User: The target is the small ribosomal subunit protein uS5 C-terminal domain-containing protein from Meloidogyne, possibly just one domain of it.

Target sequence: MGLIVKKSIQRAKKRLINYFLTKTNTIPTDIKVKYKSTQIFMKPTPKGSGIKAGSVLSSFFRFLEIKDVNAKIIGSRNKTNVLKAAFLALDLLTNKKYVS

Starting nanobody sequence: DVQLVESGGGLVQPGGSLRLSCAASGRPHRSAKGGWFRQAPGKAREFVVAIIGIDAMADAVSLEGRFTISRDNAKNTVYLQINSLRPEDTAVYYCASAHERDRVFKAVLLHRQYWGQGTLVTVSS

Folding the sequences together gives this model.
């Protein structure tokens, strides 16, 4: 994982952890994101069900302390593109105005 | 500064279709990001669909692809096509736009966004 991607993930972790820890240990809704030829599906799962995803997305969710989620990758499994799609999904889902 | 004006809302029957428009005015923006959200009475505002970049888009899977976003750069307008409308789609629909400073790697979390006042869509059974 490149240094620029790592720095962006660390900044996201600080904001996402504060947000998720006050609301839920999962994502607020299902989402599909397409980035180039990579498509990911993410959906929340019941408390205690754990992470069900491929290794890249499992590491991503674990790093961000998202505990209950199911995700799949369709199309290109390029690690950089998978992570970019995952970032875009969380950016859309963690807007403070969504939860007012 | 940017002002967003939604239009195209109204009363429709179940199974019908509607196209919402979001016209942007003010200073030109280089951002390719635009999105639609909705809020039913008594519920939290929820994500519907977005264009995030030239090669990127996202939608809520629970909406089963019934919501399609498009953009007309010449008119500085973003559209939301809603098909197969259901009573549970009744909500105020808001468009949002993000400035050029929104980058995937630098602005991973919430961006300062511009919002319109919303347009009401009512689906009566």
């Amino acid at each position: 994982m490149g240094l620029i991607v790592k720095k962006s993930i660390q900044r996201a972790k600080k904001r996402l952890i504060n947000y998720f820890l006050t609301k839920t240990n999962t994502i607020p809704t299902d989402i599909k994101v397409k980035y180039k030829s990579t498509q990911i599906f993410m959906k929340p799962t019941p408390k205690g069900s754990g992470i069900k995803a491929g290794s890249v997305l499992s590491s991503f969710f674990r790093f961000l302390e998202i505990k209950d989620v199911n995700a799949k990758i369709i199309g290109s499994r390029n690690k950089t593109n998978v992570l970019k799609a995952a970032f875009l999904a969380l950016d859309l889902l963690t807007n403070k105005k969504y939860v007012s | 500064d940017v002002q967003l004006v939604e239009s195209g809302g109204g009363l429709v029957q179940p199974g019908g279709s509607l196209r919402l428009s979001c016209a942007a005015s003010g200073r030109p923006h280089r951002s390719a990001k635009g999105g639609w959200f909705r809020q039913a009475p008594g519920k939290a505002r929820e994500f519907v669909v977005a264009i995030i970049g030239i090669d990127a888009m996202a939608d809520a899977v629970s909406l089963e692809g019934r919501f399609t976003i498009s953009r007309d750069n010449a008119k500085n307008t973003v559209y939301l096509q809603i098909n197969s409308l259901r009573p549970e789609d009744t909500a105020v629909y808001y468009c949002a736009s993000a400035h050029e400073r929104d980058r995937v790697f630098k602005a991973v979390l919430l961006h300062r966004q511009y919002w319109g006042q919303g347009t009401l869509v009512t689906v009566s059974s």

How does this binder sit?

Reply: Every structure and binding outcome here is a computed prediction, not an assay result. Numbering is sequential along each chain, not by antibody convention.

The binder's CDR2 runs alongside a target strand: Asp55, Met57 and Asp59 form backbone hydrogen bonds with target Lys36, Lys34 and Lys32, respectively. Binder Phe47, Ala50, Ile52 and Ala58 cover a hydrophobic patch of target Ile31, Val33, Leu88 and Leu92, while CDR3 reaches target residues including Ala12, Arg15 and Phe87. This design is the first template, and only a predicted improvement replaces a template.

User: In CDR3, Phe105 rests against target Val5, Ser8 and Lys84, and Val108 against target Ala12 and Phe87. Is p.Phe105Trp+p.Val108Thr predicted to be affinity-enhancing, affinity-reducing or neutral?

Reply: Neutral in the prediction. Trp105 meets target Ser8, Lys84 and Phe87, while Thr108 only grazes target Asp91. The larger ring may make up for the lost valine contacts, but this trial cannot separate the edits.

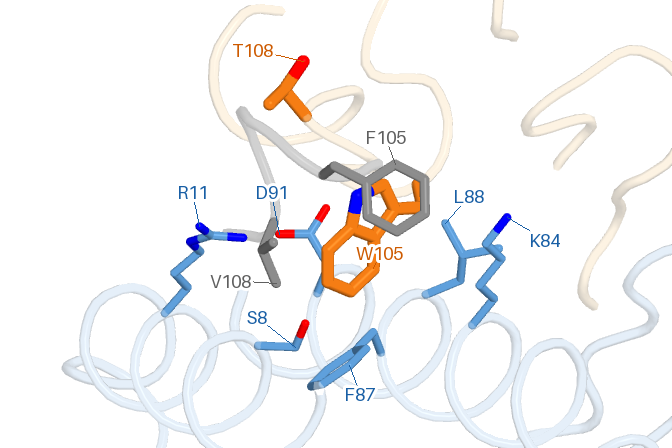
The p.Phe105Trp+p.Val108Thr sites near target Ser8, Lys84, Phe87 and Asp91, with old side chains gray, new ones orange and target residues blue. These views use one predicted model apiece and draw its polar contacts as dashes; the discussion ignores those that don't recur across predictions.

User: CDR3's Leu110 just brushes target Arg15 and Asp91. Keep or toss p.Leu110Glu?

Reply: Either, as predicted binding is about unchanged, so the template stays. The variant's placement is too uncertain to read its contacts, which leaves this result doubtful.

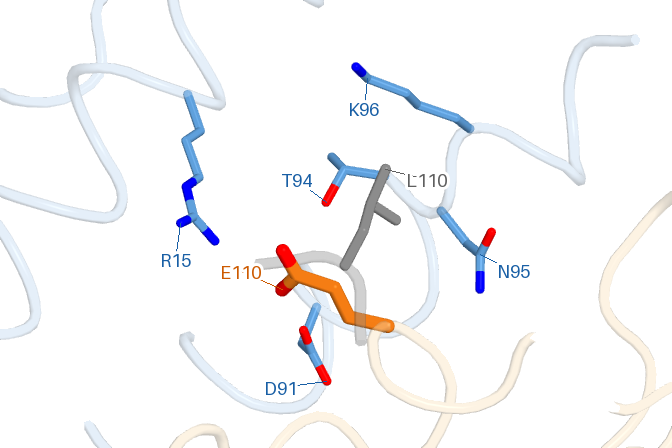
The p.Leu110Glu site with target Arg15, Asp91 and Asn95, overlaid on the template's pose.

User: Asp55 in CDR2 lies against target Lys36 and bonds to its backbone. Does the binder attach better after p.Asp55Gln?

Reply: No, it is predicted to attach less well, and no reliable pose emerges. A short, negative side chain may suit this lysine-rich edge, but that remains a guess.

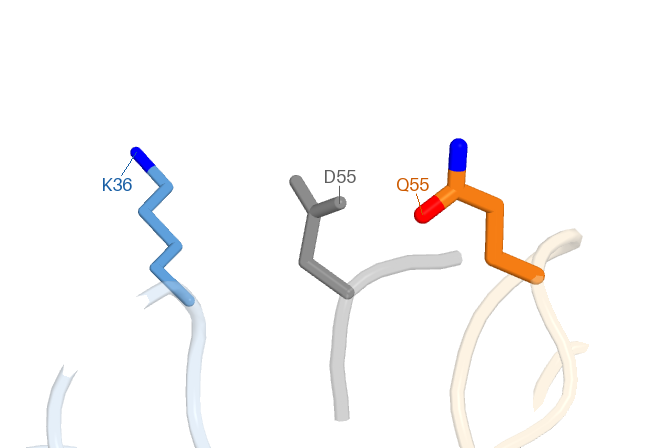
The p.Asp55Gln site with target Lys36, overlaid on the template's pose.

User: Met57 in CDR2 pairs its backbone with target Lys34. How would you classify p.Met57Thr?

Reply: Affinity-enhancing, by prediction, and it enters the template. Thr57 keeps the backbone bond. The binder shifts, losing the contacts of Phe47, Phe105 and Val108 with target Ile31, Val5 and Ala12, respectively. Threonine branches close to the backbone and favors extended strands, so it plausibly steadies the pairing.

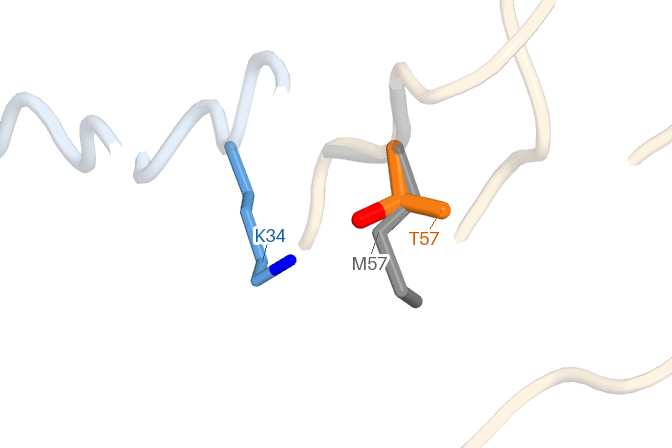
The p.Met57Thr site with target Lys34.

User: Ala107 in CDR3 has no consistent contact with the target. Keep or toss p.Ala107Val?

Reply: Keep; predicted binding improves, and Val107 joins Thr57 in the template. Valine makes no lasting contact either, so the interface doesn't explain the gain. It may restrict the loop's shape.

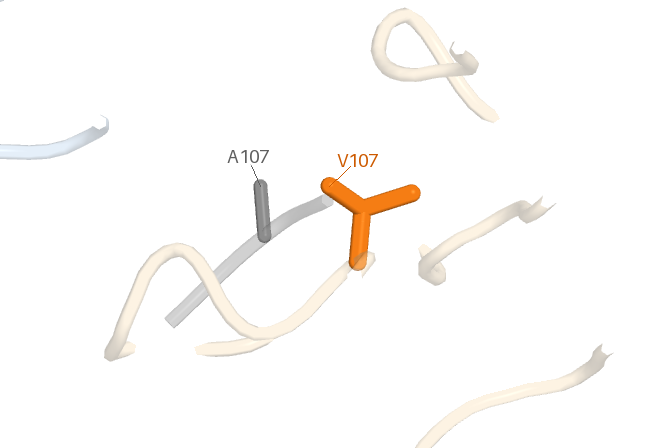
The p.Ala107Val site, with no target residue near enough to draw.

User: Ala58 in CDR2 nestles against target Ile31 and Val33. Does p.Ala58Val make the binder attach better?

Reply: No, attachment is predicted to weaken. Val58 touches target Val33 and Leu92, and the binder moves. CDR3 picks up contacts, but Phe47 leaves target Leu92 and Val61 leaves target Lys32. The extra bulk probably crowds a spot that alanine already fills.

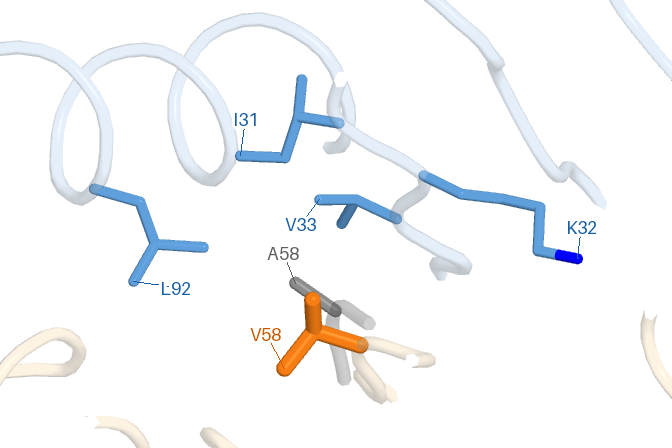
The p.Ala58Val site with target Ile31, Lys32, Val33 and Leu92.

User: In this template, Phe105 only skims target Asp91. Which class does p.Phe105Leu fall into?

Reply: It is predicted to be affinity-reducing. Leu105 sits more firmly against target Asp91, but a hydrocarbon offers a carboxylate little, so the closer contact may bring no benefit.

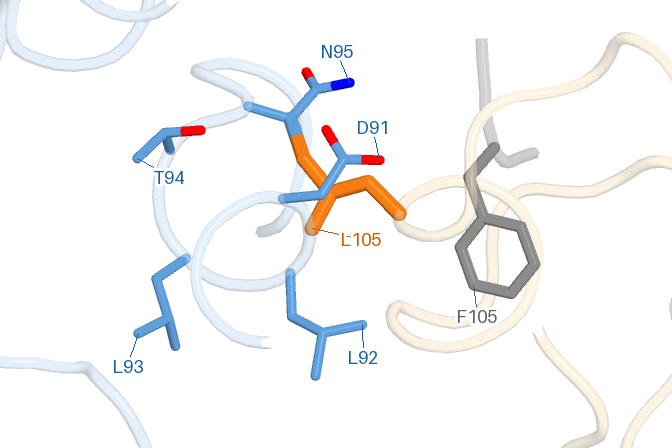
The p.Phe105Leu site with target Asp91, Leu92 and Asn95.

User: CDR2's Asp59 holds target Lys32 through a backbone bond, packing and a salt bridge. Keep or toss p.Asp59Met?

Reply: Toss; computed binding worsens. Met59 retains only the backbone bond. In the shifted pose, binder Glu64 takes over a salt bridge to target Lys32 and Val104 reaches target Ala12 and Arg15, but Ala58 loses target Ile31. The charge seems most useful at position 59, right beside the backbone pairing.

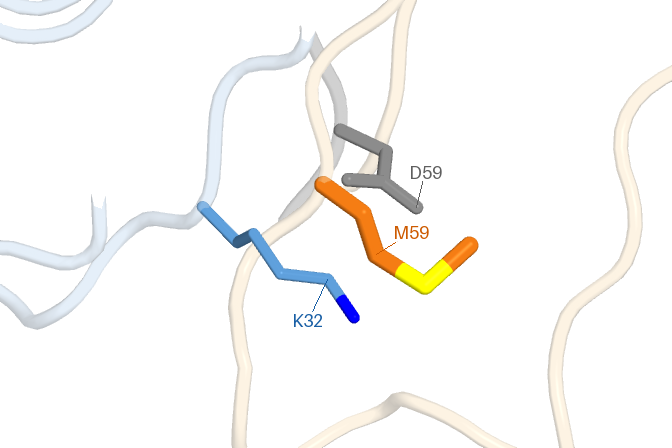
The p.Asp59Met site with target Lys32.

User: Phe105 lightly touches target Asp91, and Val107 has no regular partner. Is attachment better after p.Phe105Glu+p.Val107Leu?

Reply: No, it is expected to be poorer. Glu105 grazes target Arg15 and Asp91, one attractive charge and one repulsive, while Leu107 finds no partner. Either edit could be responsible.

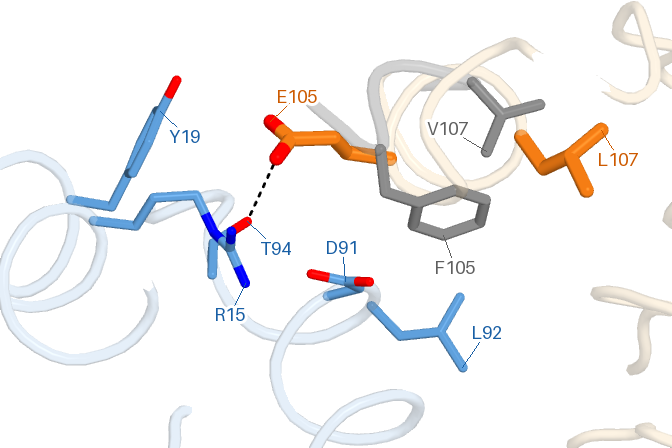
The p.Phe105Glu+p.Val107Leu sites with target Arg15, Asp91 and Leu92.

User: Starting again from Phe105 and its faint contact with target Asp91, how does p.Phe105Tyr classify?

Reply: As affinity-reducing in the prediction. Tyr105 lies against target Asn95 and the pose changes. Binder Arg103 forms a salt bridge with target Asp91 but also nears the like-charged target Arg15, and Val104 replaces Phe47 on target Leu92. The added hydroxyl may favor a less suitable loop arrangement.

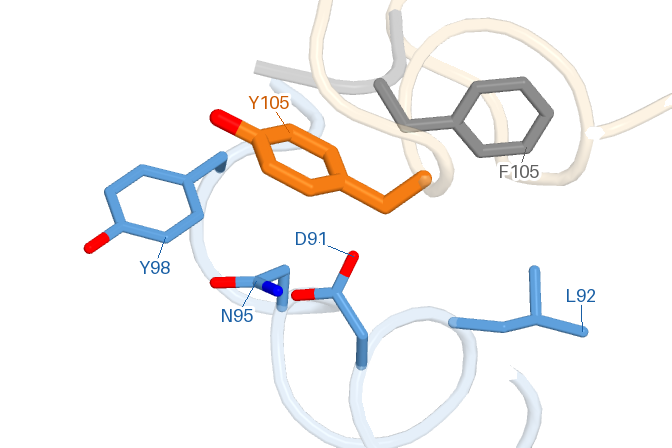
The p.Phe105Tyr site with target Asp91, Leu92, Asn95 and Tyr98.

User: And p.Phe105Gln, replacing that same ring at the edge of target Asp91: keep or toss?

Reply: Either; predicted binding hardly moves, so Phe105 stays. Gln105 brushes target Ser8, and binder Gln113 gains contact with target Tyr98. An aromatic ring is evidently dispensable here, though the contacts don't clearly show why glutamine is tolerated when leucine and tyrosine are not.

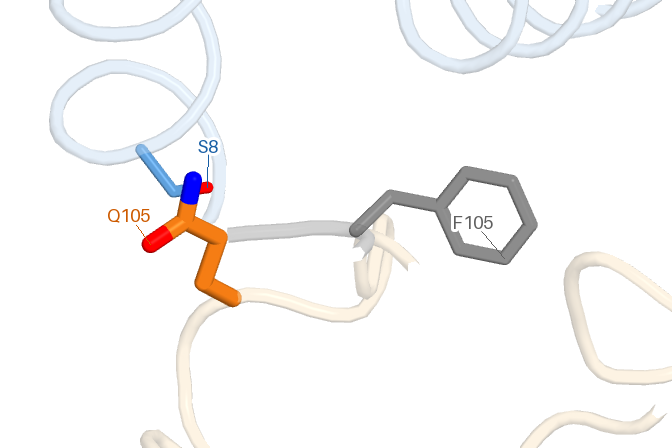
The p.Phe105Gln site with target Ser8.

User: CDR3's Leu109 now has no stable target contact. Does the binder attach better with p.Leu109Ile?

Reply: No, about as before in the prediction. Ile109 reaches target Asp91, but a nonpolar group against an acid probably adds little. Leu109 is retained.

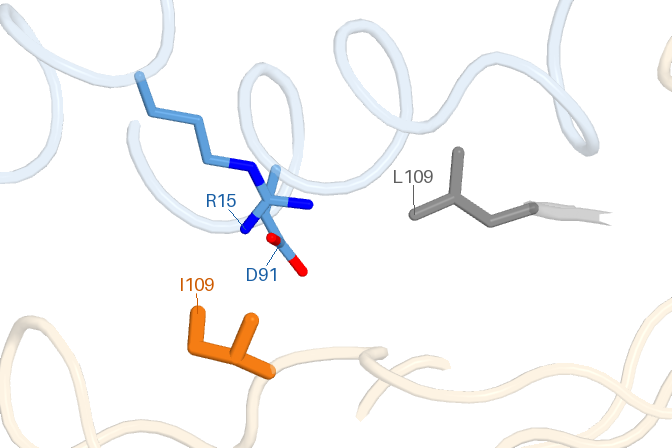
The p.Leu109Ile site with target Arg15 and Asp91.

User: Neither Val107 nor Val108 consistently touches the target. How would you classify p.Val107Ala+p.Val108Pro?

Reply: Predicted neutral, so the template is unchanged. Ala107 has no partner, and Pro108 skims target Arg15 and Asp91. Since this undoes the earlier valine edit without a clear cost, proline may compensate by stiffening the loop.

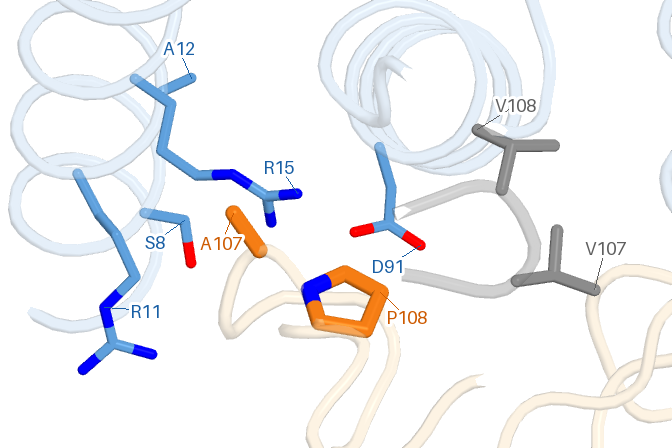
The p.Val107Ala+p.Val108Pro sites with target Ser8, Ala12, Arg15 and Asp91.

User: Val108 and Leu109 both lack a steady hold on the target. Keep or toss p.Val108Asp+p.Leu109Val?

Reply: Keep; predicted binding improves greatly, and both edits enter the template. Asp108 merely grazes target Asn95, and Val109 has no steady contact. The new grip comes from their neighbors as the pose shifts: Lys106 hydrogen-bonds to the backbone of target Asp91 and rests on target Thr94, while Val107 forms a backbone bond with target Leu92, which Phe47 releases. The pair probably reshapes CDR3 to fit the end of that target helix, though neither edit can be credited alone.

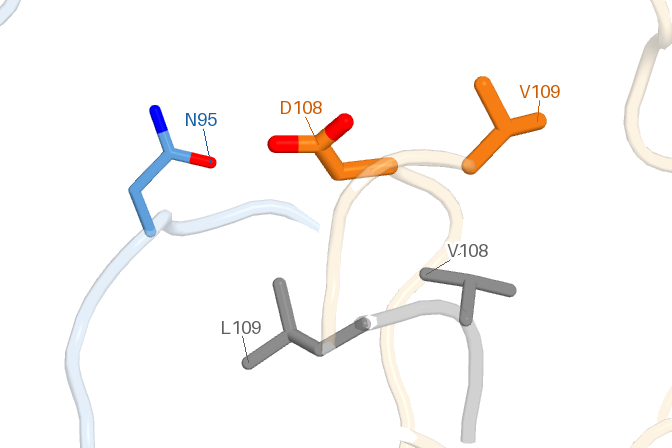
The p.Val108Asp+p.Leu109Val sites with target Asn95.

User: Binder Ala98, at the base of CDR3, makes no sustained target contact. Does p.Ala98Met improve attachment?

Reply: No, it is predicted to attach far less well. Met98 just reaches target Asn95. The binder shifts, with Phe47 gaining target Leu92 and Tyr98, and Gln113 gaining target Lys97. However, Phe105 comes off target Leu92 and Lys106 loses its hold on target Asp91 and Thr94. Bulk at the loop's base likely dislodges CDR3.

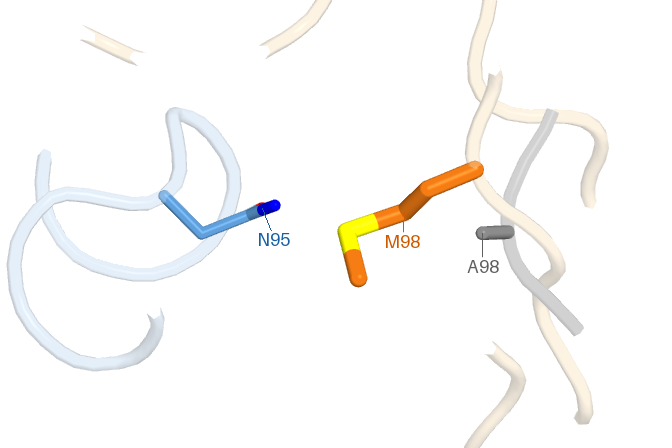
The binder's p.Ala98Met site with target Asn95.

User: In CDR2, Ala56 brushes target Lys34, Tyr35 and Leu88, and Ala58 sits on target Ile31 and Val33. Which class is p.Ala56Val+p.Ala58Ile?

Reply: Strongly affinity-reducing, by prediction, with no dependable pose. Crowding at position 58 would fit the earlier valine result, but the share due to Val56 is unknown.

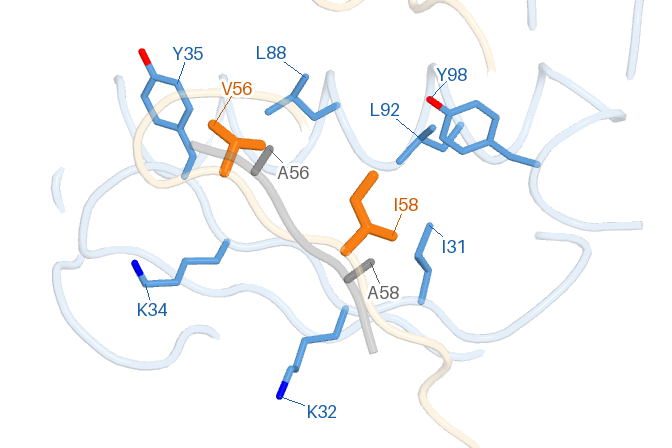
The p.Ala56Val+p.Ala58Ile sites with target Ile31, Lys34, Tyr35, Leu88 and Leu92.

User: Thr57 bonds to the backbone of target Lys34. Keep or toss p.Thr57Arg?

Reply: Toss; predicted binding falls sharply. Arg57 keeps the bond and lies against target Lys34, bringing two positive side chains together. In the altered pose, Phe105 and Val107 meet target Phe87 and Phe47 meets target Leu92, but Ala58 loses target Ile31, Phe105 loses target Leu92, and Lys106 loses its bond to target Asp91. Repulsion and the loss of threonine's strand preference may both contribute.

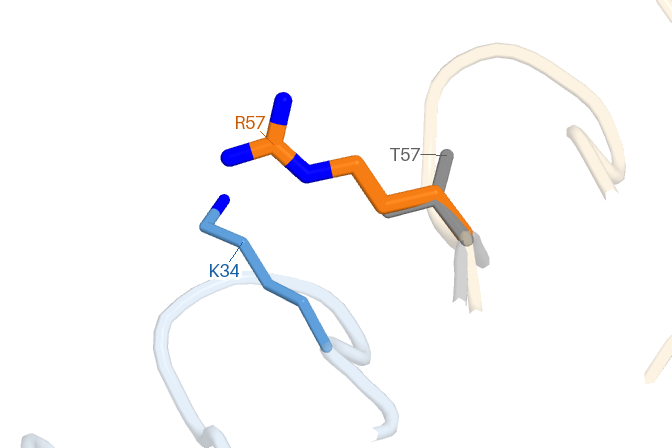
The p.Thr57Arg site with target Lys34.

User: CDR3's Asp102 has no regular target partner. Does the binder attach better after p.Asp102Gln?

Reply: No, predicted attachment is about the same, and Asp102 stays. Gln102 finds no partner either, suggesting that this charge matters little to the interface.

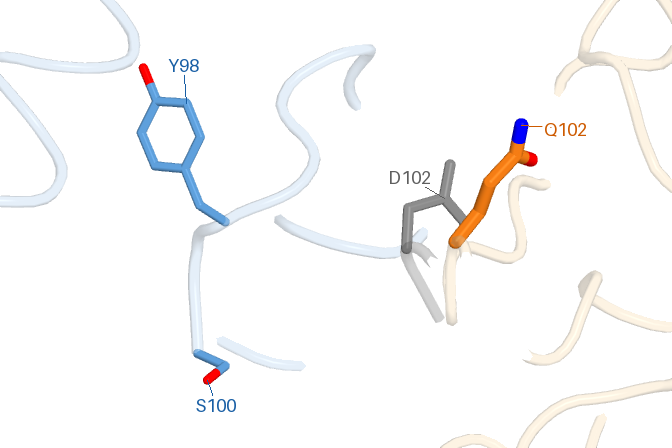
The p.Asp102Gln site with target Tyr98 and Ser100.

User: Ala58 contacts target Ile31 and Val33, while Val109 has no lasting contact. How does p.Ala58Val+p.Val109Tyr classify?

Reply: As strongly affinity-reducing in the prediction. Val58 adds target Leu92 to its contacts, and Tyr109 gains none. The binder shifts, separating Phe47 from target Ile31 and Phe105 from target Leu92, and breaking the bond from Lys106 to target Asp91. Val58 was unfavorable alone on an earlier template, so crowding is again plausible, though Tyr109 may add to the loss.

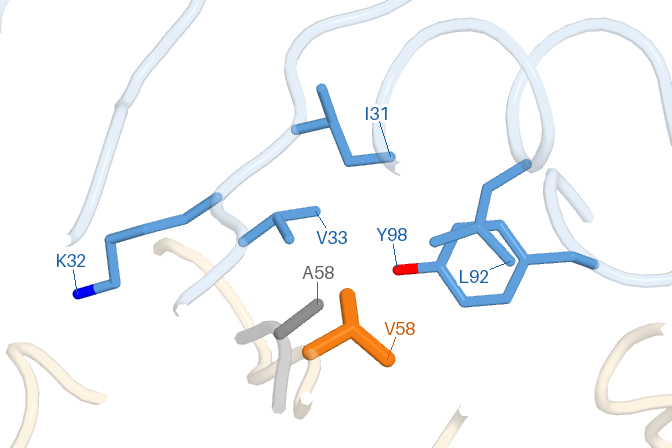
The p.Ala58Val site with target Ile31, Lys32, Val33, Leu92 and Tyr98.

User: Which design comes out best overall?

Reply: The one carrying p.Met57Thr+p.Ala107Val+p.Val108Asp+p.Leu109Val. It is predicted to bind far better than the starting design, and its interface is modelled with confidence.

Final sequence: DVQLVESGGGLVQPGGSLRLSCAASGRPHRSAKGGWFRQAPGKAREFVVAIIGIDATADAVSLEGRFTISRDNAKNTVYLQINSLRPEDTAVYYCASAHERDRVFKVDVLHRQYWGQGTLVTVSS

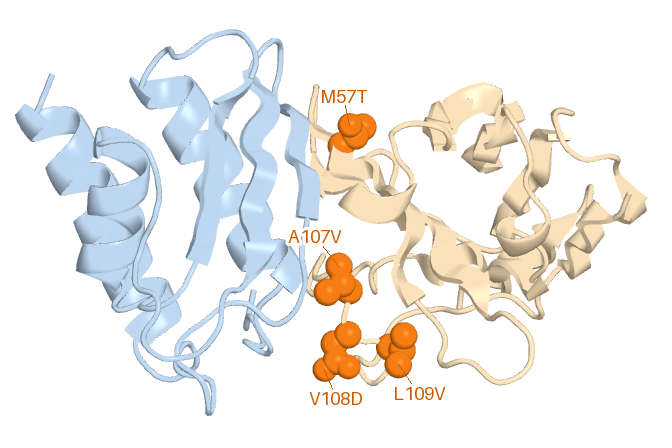
The whole final complex, with the target pale blue, the binder pale orange and side chains that differ from the start as orange spheres.

User: What does this target want from a binder?

Reply: The predictions favor two anchors. The first is backbone pairing of binder positions 55, 57 and 59 with target Lys36, Lys34 and Lys32. They favor aspartate at 55 and 59, the latter forming a salt bridge, and compact, uncharged threonine at 57. Alanine fits at 58 against target Ile31 and Val33, with binder Phe47, Ile52 and Val61 supplying hydrophobic packing around it.

The second is CDR3 at the end of the target helix. Binder Lys106 hydrogen-bonds to the backbone of target Asp91, Thr94 and Lys96. Val107 bonds to the backbone of target Leu92 and packs against it and target Leu93, while Phe105 also covers target Leu92. Asp108 and Val109 together appear to support this arrangement with almost no contact of their own.

The predictions argue against extra bulk at binder positions 58 and 98, arginine at 57, and giving up the acids at 55 or 59. Leucine and tyrosine at 105 are also disfavored, though they were tried only before CDR3 rearranged. An added contact tends not to help when it displaces one of the anchors.